Designing a nanobody against a Bifidobacterium serine-threonine protein kinase

An asparagine on a helix marks this site on a Bifidobacterium serine-threonine protein kinase, the target. The nanobody binder gathers its CDR3 loop around that residue, while CDR2 lies along the neighbouring strands.

Target sequence: MFTGADDDVTIRVWGANNVNADTPSSALDAYCAKHDVSYRSLGENSFVATWEESGTIVYVRELVSDGVVRAVWIECPSSASDRGNAIVEQVVPTFKALG

Starting nanobody: QVQLQESGGGLVQAGGSLRLSCAASGFTISTYVMGWYRQAPGKEREFVAAIAGDGLTNYADSVKGRFTISRDNAKNTVYLQMNSLKPEDTAVYYCAAGRYMNPDRPSYWGQGTQVTVSS

Structure prediction before any mutation:
């Protein structure tokens, strides 16, 4: 688990074995079942989901393969969305390089 | 100053194809979610397709399999390839640019381009 240094933005990064044999689509569906997802996108090996609940905006990106799931979760207050978006820009290229 | 300029609209027969372009100026599209929306007369504007900076895409159910969104970051341009067009695809098509953590409100909109599909 990796947590960012900014007081109003939280970053979590993790990896796990893909024990449930998820595809990117099935893993995305799980988030959509639990949250009112306002933006989603789906690729061959990954997805993004975002939502806003109780004044907090969440961005989650997962890389989903046969054996491993890797994820980044970024959240911030709705008032700090510009900073949240800047953090997404910094993390996405680095996260892809890890995977 | 920020500008999104759509082109490529026109009149086409049902079953035909069109390719829309959206050229951006005043900002770099590489970090934005770029999208296409459409509005038919008397209807609300509806989502058509989006492509994120890393290439991930999203499509409305009504256009899946027929439309393809793409981007060319070097030309700062987004495209919508529309195949197998139907009369119900007739609308003004708008290009839009948004950020991941403001998902309900694109920051910038184009002026629109008319697509008319005749039967």
């Amino acid at each position: 688990m990796f947590t960012g240094a900014d007081d109003d933005v939280t970053i979590r990064v993790w990896g796990a074995n893909n024990v449930n044999a998820d595809t990117p689509s099935s893993a995305l569906d799980a988030y959509c079942a639990k949250h009112d997802v306002s933006y989603r996108s789906l690729g061959e090996n990954s997805f993004v989901a975002t939502w806003e609940e109780s004044g907090t905006i969440v961005y989650v990106r997962e890389l989903v393969s046969d054996g491993v799931v890797r994820a980044v979760w970024i959240e911030c207050p709705s008032s700090a969305s510009d900073r949240g978006n800047a953090i997404v820009e910094q993390v996405v290229p680095t996260f892809k390089a890890l995977g | 100053q920020v500008q999104l300029q759509e082109s490529g609209g026109g009149l086409v027969q049902a079953g035909g194809s069109l390719r829309l372009s959206c050229a951006a100026s005043g900002f770099t599209i590489s970090t934005y979610v770029m999208g296409w929306y459409r509005q038919a007369p008397g209807k609300e504007r509806e989502f058509v397709a989006a492509i994120a900076g890393d290439g991930l895409t999203n499509y409305a159910d009504s256009v899946k399999g027929r439309f393809t969104i793409s981007r060319d970051n070097a030309k700062n341009t987004v495209y919508l390839q529309m195949n197998s067009l139907k009369p119900e695809d007739t609308a003004v098509y708008y290009c839009a640019a948004g950020r991941y953590m403001n998902p309900d409100r694109p920051s910038y909109w184009g002026q629109g381009t008319q697509v008319t599909v005749s039967s």

Every structure and effect described here comes from computational prediction, and none is measured. Numbering is sequential along each chain and follows no antibody scheme. All mutations are in the binder, and each mutant is built on and compared with the parent sequence, the best design so far.

Does R99S hurt the nanobody's binding?

Result: Yes, it hurts predicted binding. In CDR3, R99 rests against the helix asparagine, target N85, and forms a salt bridge with target E89. The mutant cannot be placed reliably, probably because serine lacks both the reach and the charge.

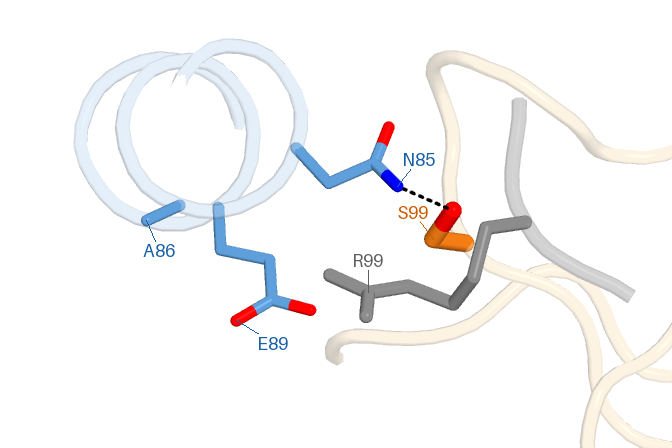
R99S beside target N85, A86 and E89, with the old side chain gray, the new one orange and target residues blue. In every panel, a dashed line is a polar contact in that particular model; some don't hold up in repeat predictions, and the text doesn't count them.

Does L56I/R99N make this binder stickier to the target?

Result: No, it is predicted to be far less sticky. In CDR2, L56 lies against target S41, F47 and V48. Isoleucine branches closer to the backbone and may fit poorly there, while asparagine removes the charge at 99. No dependable pose emerges, and either mutation could be responsible.

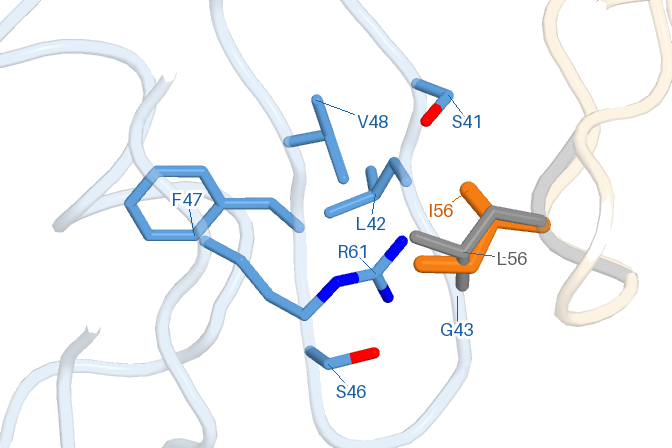
L56I overlaid on the parent pose, near target S41, F47 and V48.

If A52F/M101F were made, would binding suffer?

Result: Yes, modelled binding would suffer. Binder A52 has no stable contact, but M101 sits between the target's strands (I57, Y59, I74, C76) and helix (G84, N85, V88). A rigid ring may not fit where flexible methionine does, although the mutant's placement is uncertain and A52F could contribute.

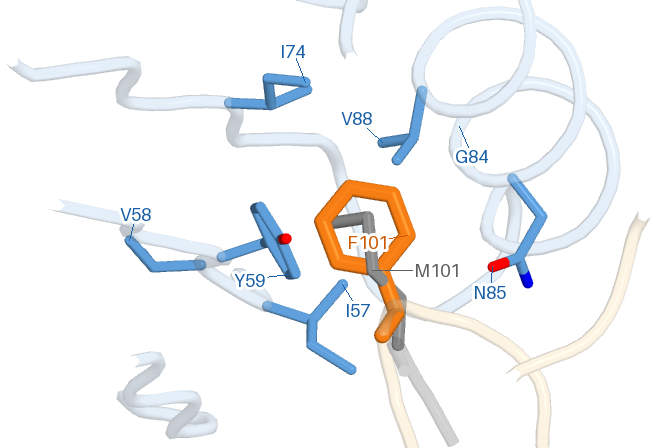
M101F among target I57, Y59, I74 and V88.

Does T31E/L56Q hurt binding?

Result: Yes, predicted binding falls sharply, with no reliable pose. In CDR1, T31 touches target E89, so glutamate there may be repelled. Glutamine at 56 also puts a polar amide on a largely hydrophobic patch. The two effects cannot be separated.

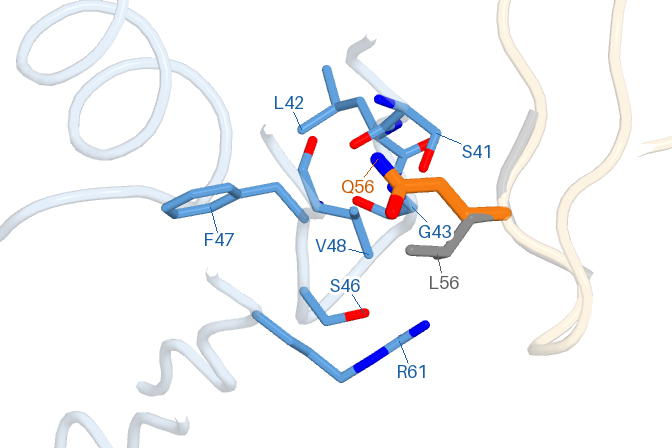
L56Q overlaid on the parent pose, near target S41, F47 and V48.

Does Y100N/D104N make the binder stickier?

Result: Yes, it is predicted to be stickier, and it becomes the parent sequence. Like the tyrosine, N100 lies against target Y59 and V88 and makes a backbone hydrogen bond to target N85. Position 104 only grazes target S38, before and after. These unchanged contacts do not explain the gain.

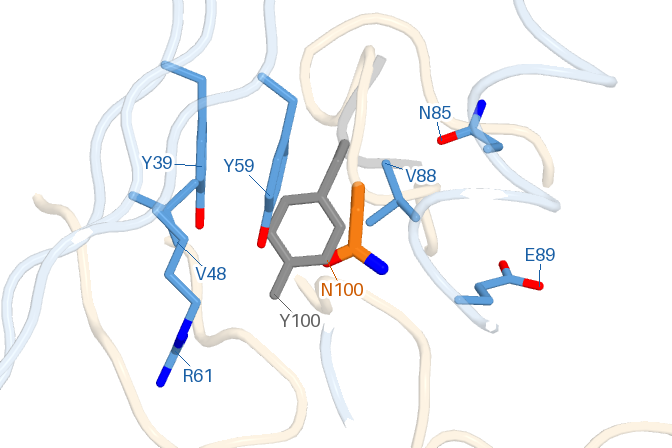
Y100N beside target Y59, N85 and V88.

If N58Y/N100Y were made, would binding suffer?

Result: Yes, computed binding would suffer greatly, and no pose is trustworthy. Binder N58 hydrogen-bonds to the backbone of target R40. Since the starting design accommodates Y100, suspicion falls mainly on a bulky ring crowding the strand at 58, though the reversion may also cost something.

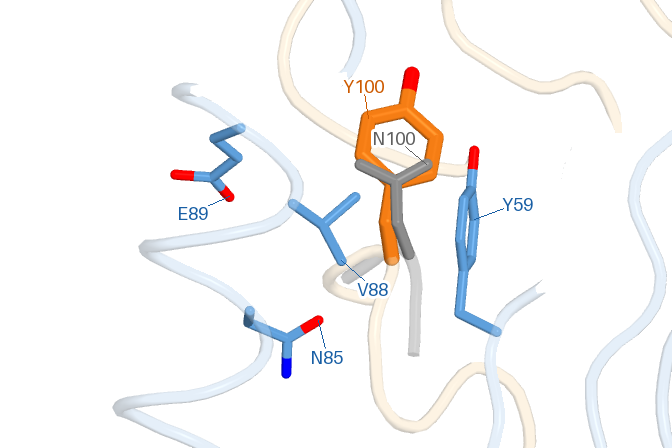
N100Y overlaid on the parent pose, beside target Y59, N85 and V88.

Does D54R/L56Y hurt binding?

Result: Yes, it is predicted to hurt. The salt bridge from D54 to target R61 gives way to two positive charges close together. L56, here against target S41, G43 and F47, becomes a tyrosine that keeps the G43 contact and hydrogen-bonds to target S46 and R61. Repulsion, lost hydrophobic packing or both may outweigh those bonds.

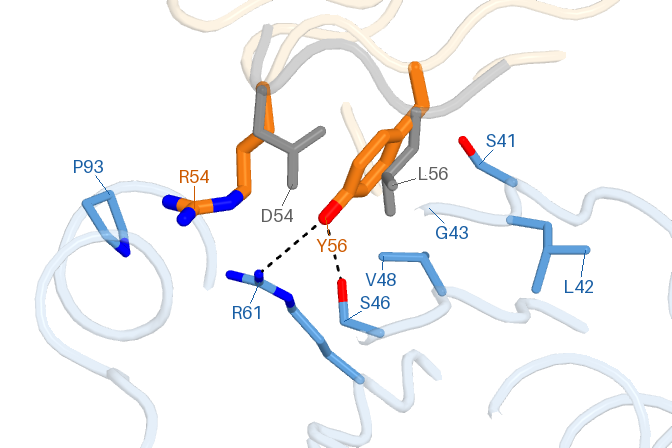
D54R/L56Y near target S41, G43, S46 and R61.

Does R99A/P103V make the binder stickier?

Result: No, it is modelled as far less sticky, with no convincing placement. Alanine cannot replace the arginine's salt bridge to target E89. Binder P103 rests on target Y39, and exchanging its ring for valine may also loosen CDR3.

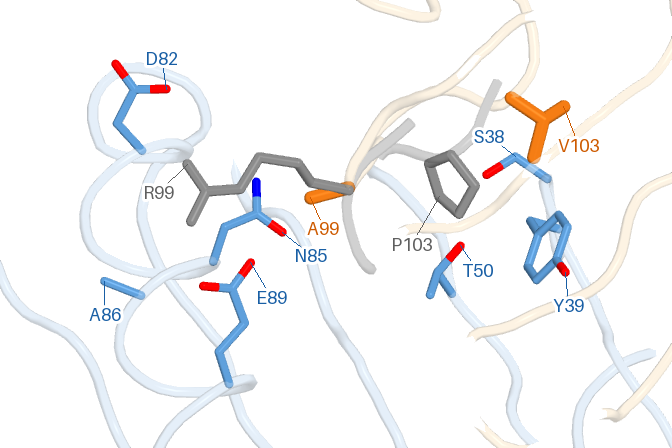
R99A/P103V overlaid on the parent pose, near target Y39, N85 and E89.

If N58S were made, would binding suffer?

Result: No, predicted binding would actually improve, and the mutation joins the parent sequence. Serine keeps the hydrogen bond to the backbone of target R40 and adds packing against target Y39 and S41. The shorter side chain seems to fit this strand more snugly.

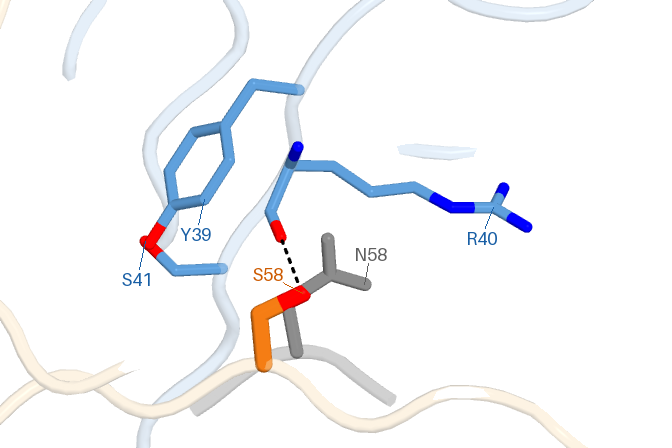
N58S beside target Y39, R40 and S41.

Does D54G/N102T hurt binding?

Result: No, it helps in the prediction, and both mutations are carried forward. Glycine gives up the salt bridge to target R61, while T102 preserves a hydrogen bond to target N85. Elsewhere, binder L56 gains contact with target L42, T31 loses its packing on target E89, and N104 loses a hydrogen bond it had acquired to the backbone of target S38. Glycine's flexibility may let CDR2 settle better, but neither mutation is tested alone.

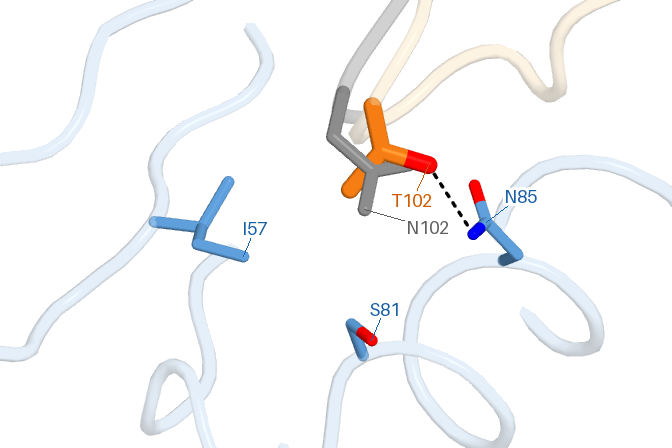
N102T near target I57, S81 and N85.

Does G98A/N100E make the binder stickier?

Result: Yes, it is computed to be stickier, giving a new parent sequence. Position 98 still has no lasting contact, and E100 keeps the contacts with target Y59, V88 and N85. The additions lie elsewhere: the backbone of binder G53 hydrogen-bonds to target R61, P103 meets target T50, and N104 regains its bond to target S38. The pair may work indirectly, by adjusting loop shape.

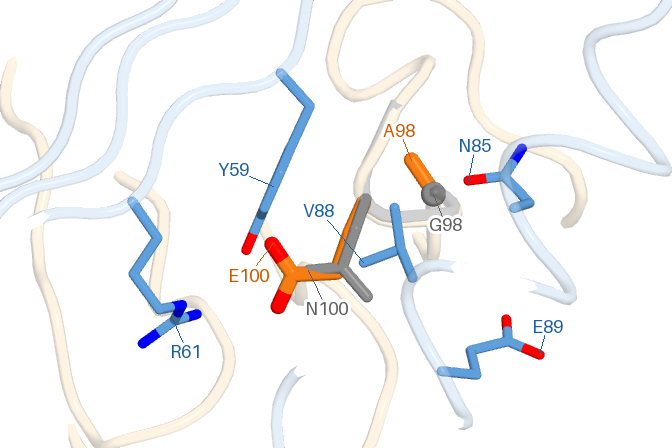
G98A/N100E with target Y59, R61, N85 and V88.

If T31I/R105H were made, would binding suffer?

Result: No, predicted binding would hold about steady, and the parent sequence stays. Binder T31 now only brushes target E89, and isoleucine makes no stable contact. Histidine loses the salt bridge between R105 and target E52, which suggests that this bridge is dispensable.

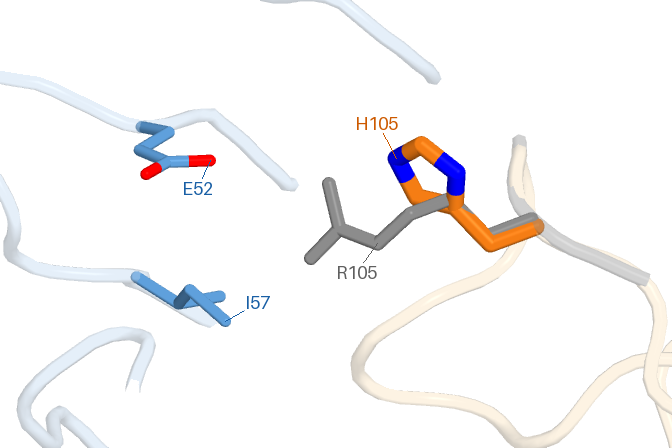
R105H near target E52 and I57.

Does N104G/R105K hurt binding?

Result: Yes, modelled binding weakens. The hydrogen bond to target S38 and the salt bridge to target E52 disappear, as does the packing of binder A50 on target Y39. Because the previous mutant tolerates losing that bridge, glycine at 104 is the likelier cause, perhaps through a floppier loop.

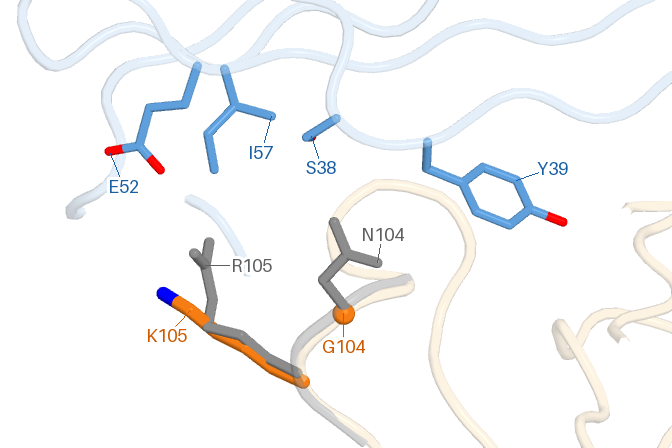
N104G/R105K near target S38, Y39 and E52.

Does L56F/S58R make the binder stickier?

Result: No, it is predicted to be far less sticky. The binder shifts, so F56 meets target R40 instead of the leucine's patch, and R58 finds no steady partner. Binder T57 loses its backbone pairing with target L42, and binder A50 and G53 also lose contacts. New contacts with target Y39 and S41 apparently fail to compensate. One or both side chains are probably too large.

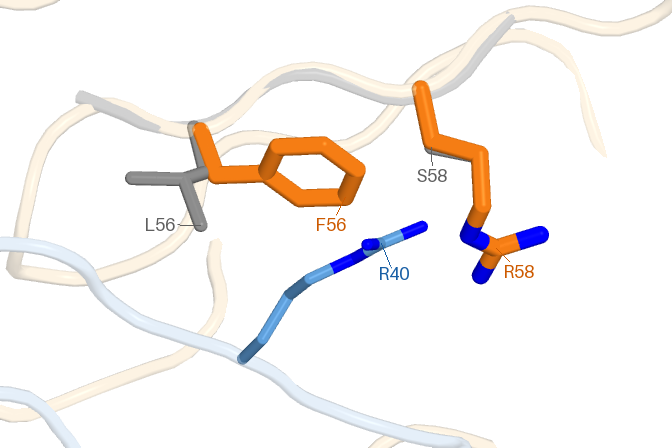
L56F/S58R beside target R40, with the parent binder overlaid on the mutant's pose.

If M101T were made, would binding suffer?

Result: Yes, predicted binding would suffer badly, leaving no reliable pose. This single mutation isolates the methionine's importance. Short, branched, polar threonine presumably cannot fill the pocket lined by target I57, Y59, I74 and V88.

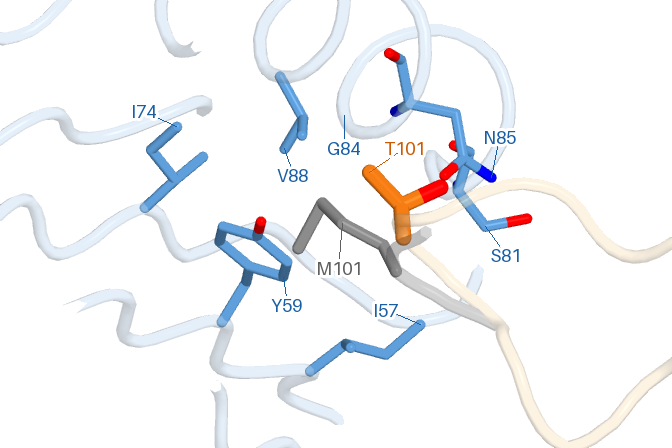
M101T overlaid on the parent pose, among target I57, Y59, I74 and V88.

Does G55F/M101H hurt binding?

Result: Yes, computed binding drops steeply, and the placement is uncertain. Histidine brings a polar ring to the methionine's hydrophobic pocket, a likely mismatch. Binder G55 only skims target L42, but phenylalanine there could also distort CDR2.

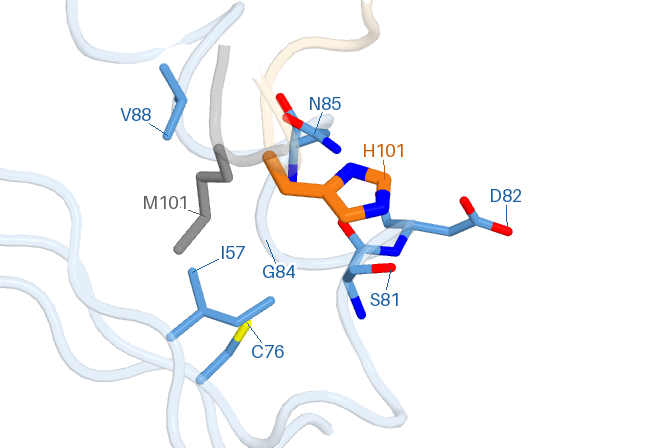
M101H overlaid on the parent pose, near target I57, C76, N85 and V88.

The best design overall carries D54G/N58S/G98A/Y100E/N102T/D104N. It is predicted to bind far better than the start, with a confidently modelled interface.

Final nanobody: QVQLQESGGGLVQAGGSLRLSCAASGFTISTYVMGWYRQAPGKEREFVAAIAGGGLTSYADSVKGRFTISRDNAKNTVYLQMNSLKPEDTAVYYCAAAREMTPNRPSYWGQGTQVTVSS

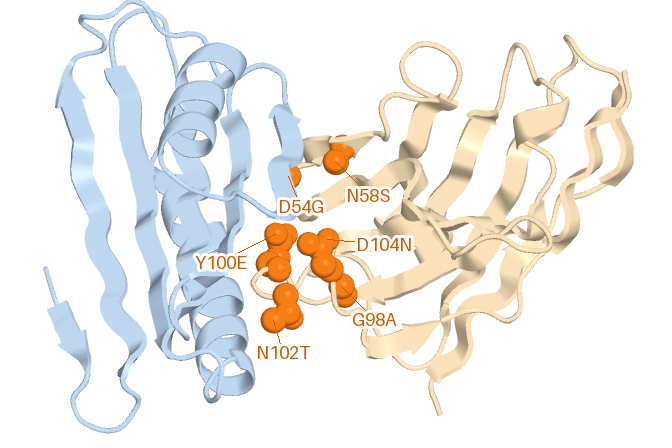
The final complex, with the target pale blue, the binder pale orange and side chains that differ from the start as orange spheres.

Against this target, the predictions favor a flexible, hydrophobic methionine at binder position 101, between helix and strands, and a long, positive arginine at 99, which in the final design pairs with target D82 and E89. In CDR2 they favor leucine at 56 on the hydrophobic patch, backbone pairing at 57 and a small hydrogen-bonding serine at 58. Binder G54, A98, E100, T102 and N104 are favored too, though each arrived as part of a pair. The salt bridges from binder positions 54 and 105 appear optional.

The predictions disfavor shortening R99 and replacing M101 with a ring or a short polar side chain. With less certainty, because the mutations came in pairs, they also argue against replacing L56 or P103, bulk at 58, positive charge at 54 and glycine at 104.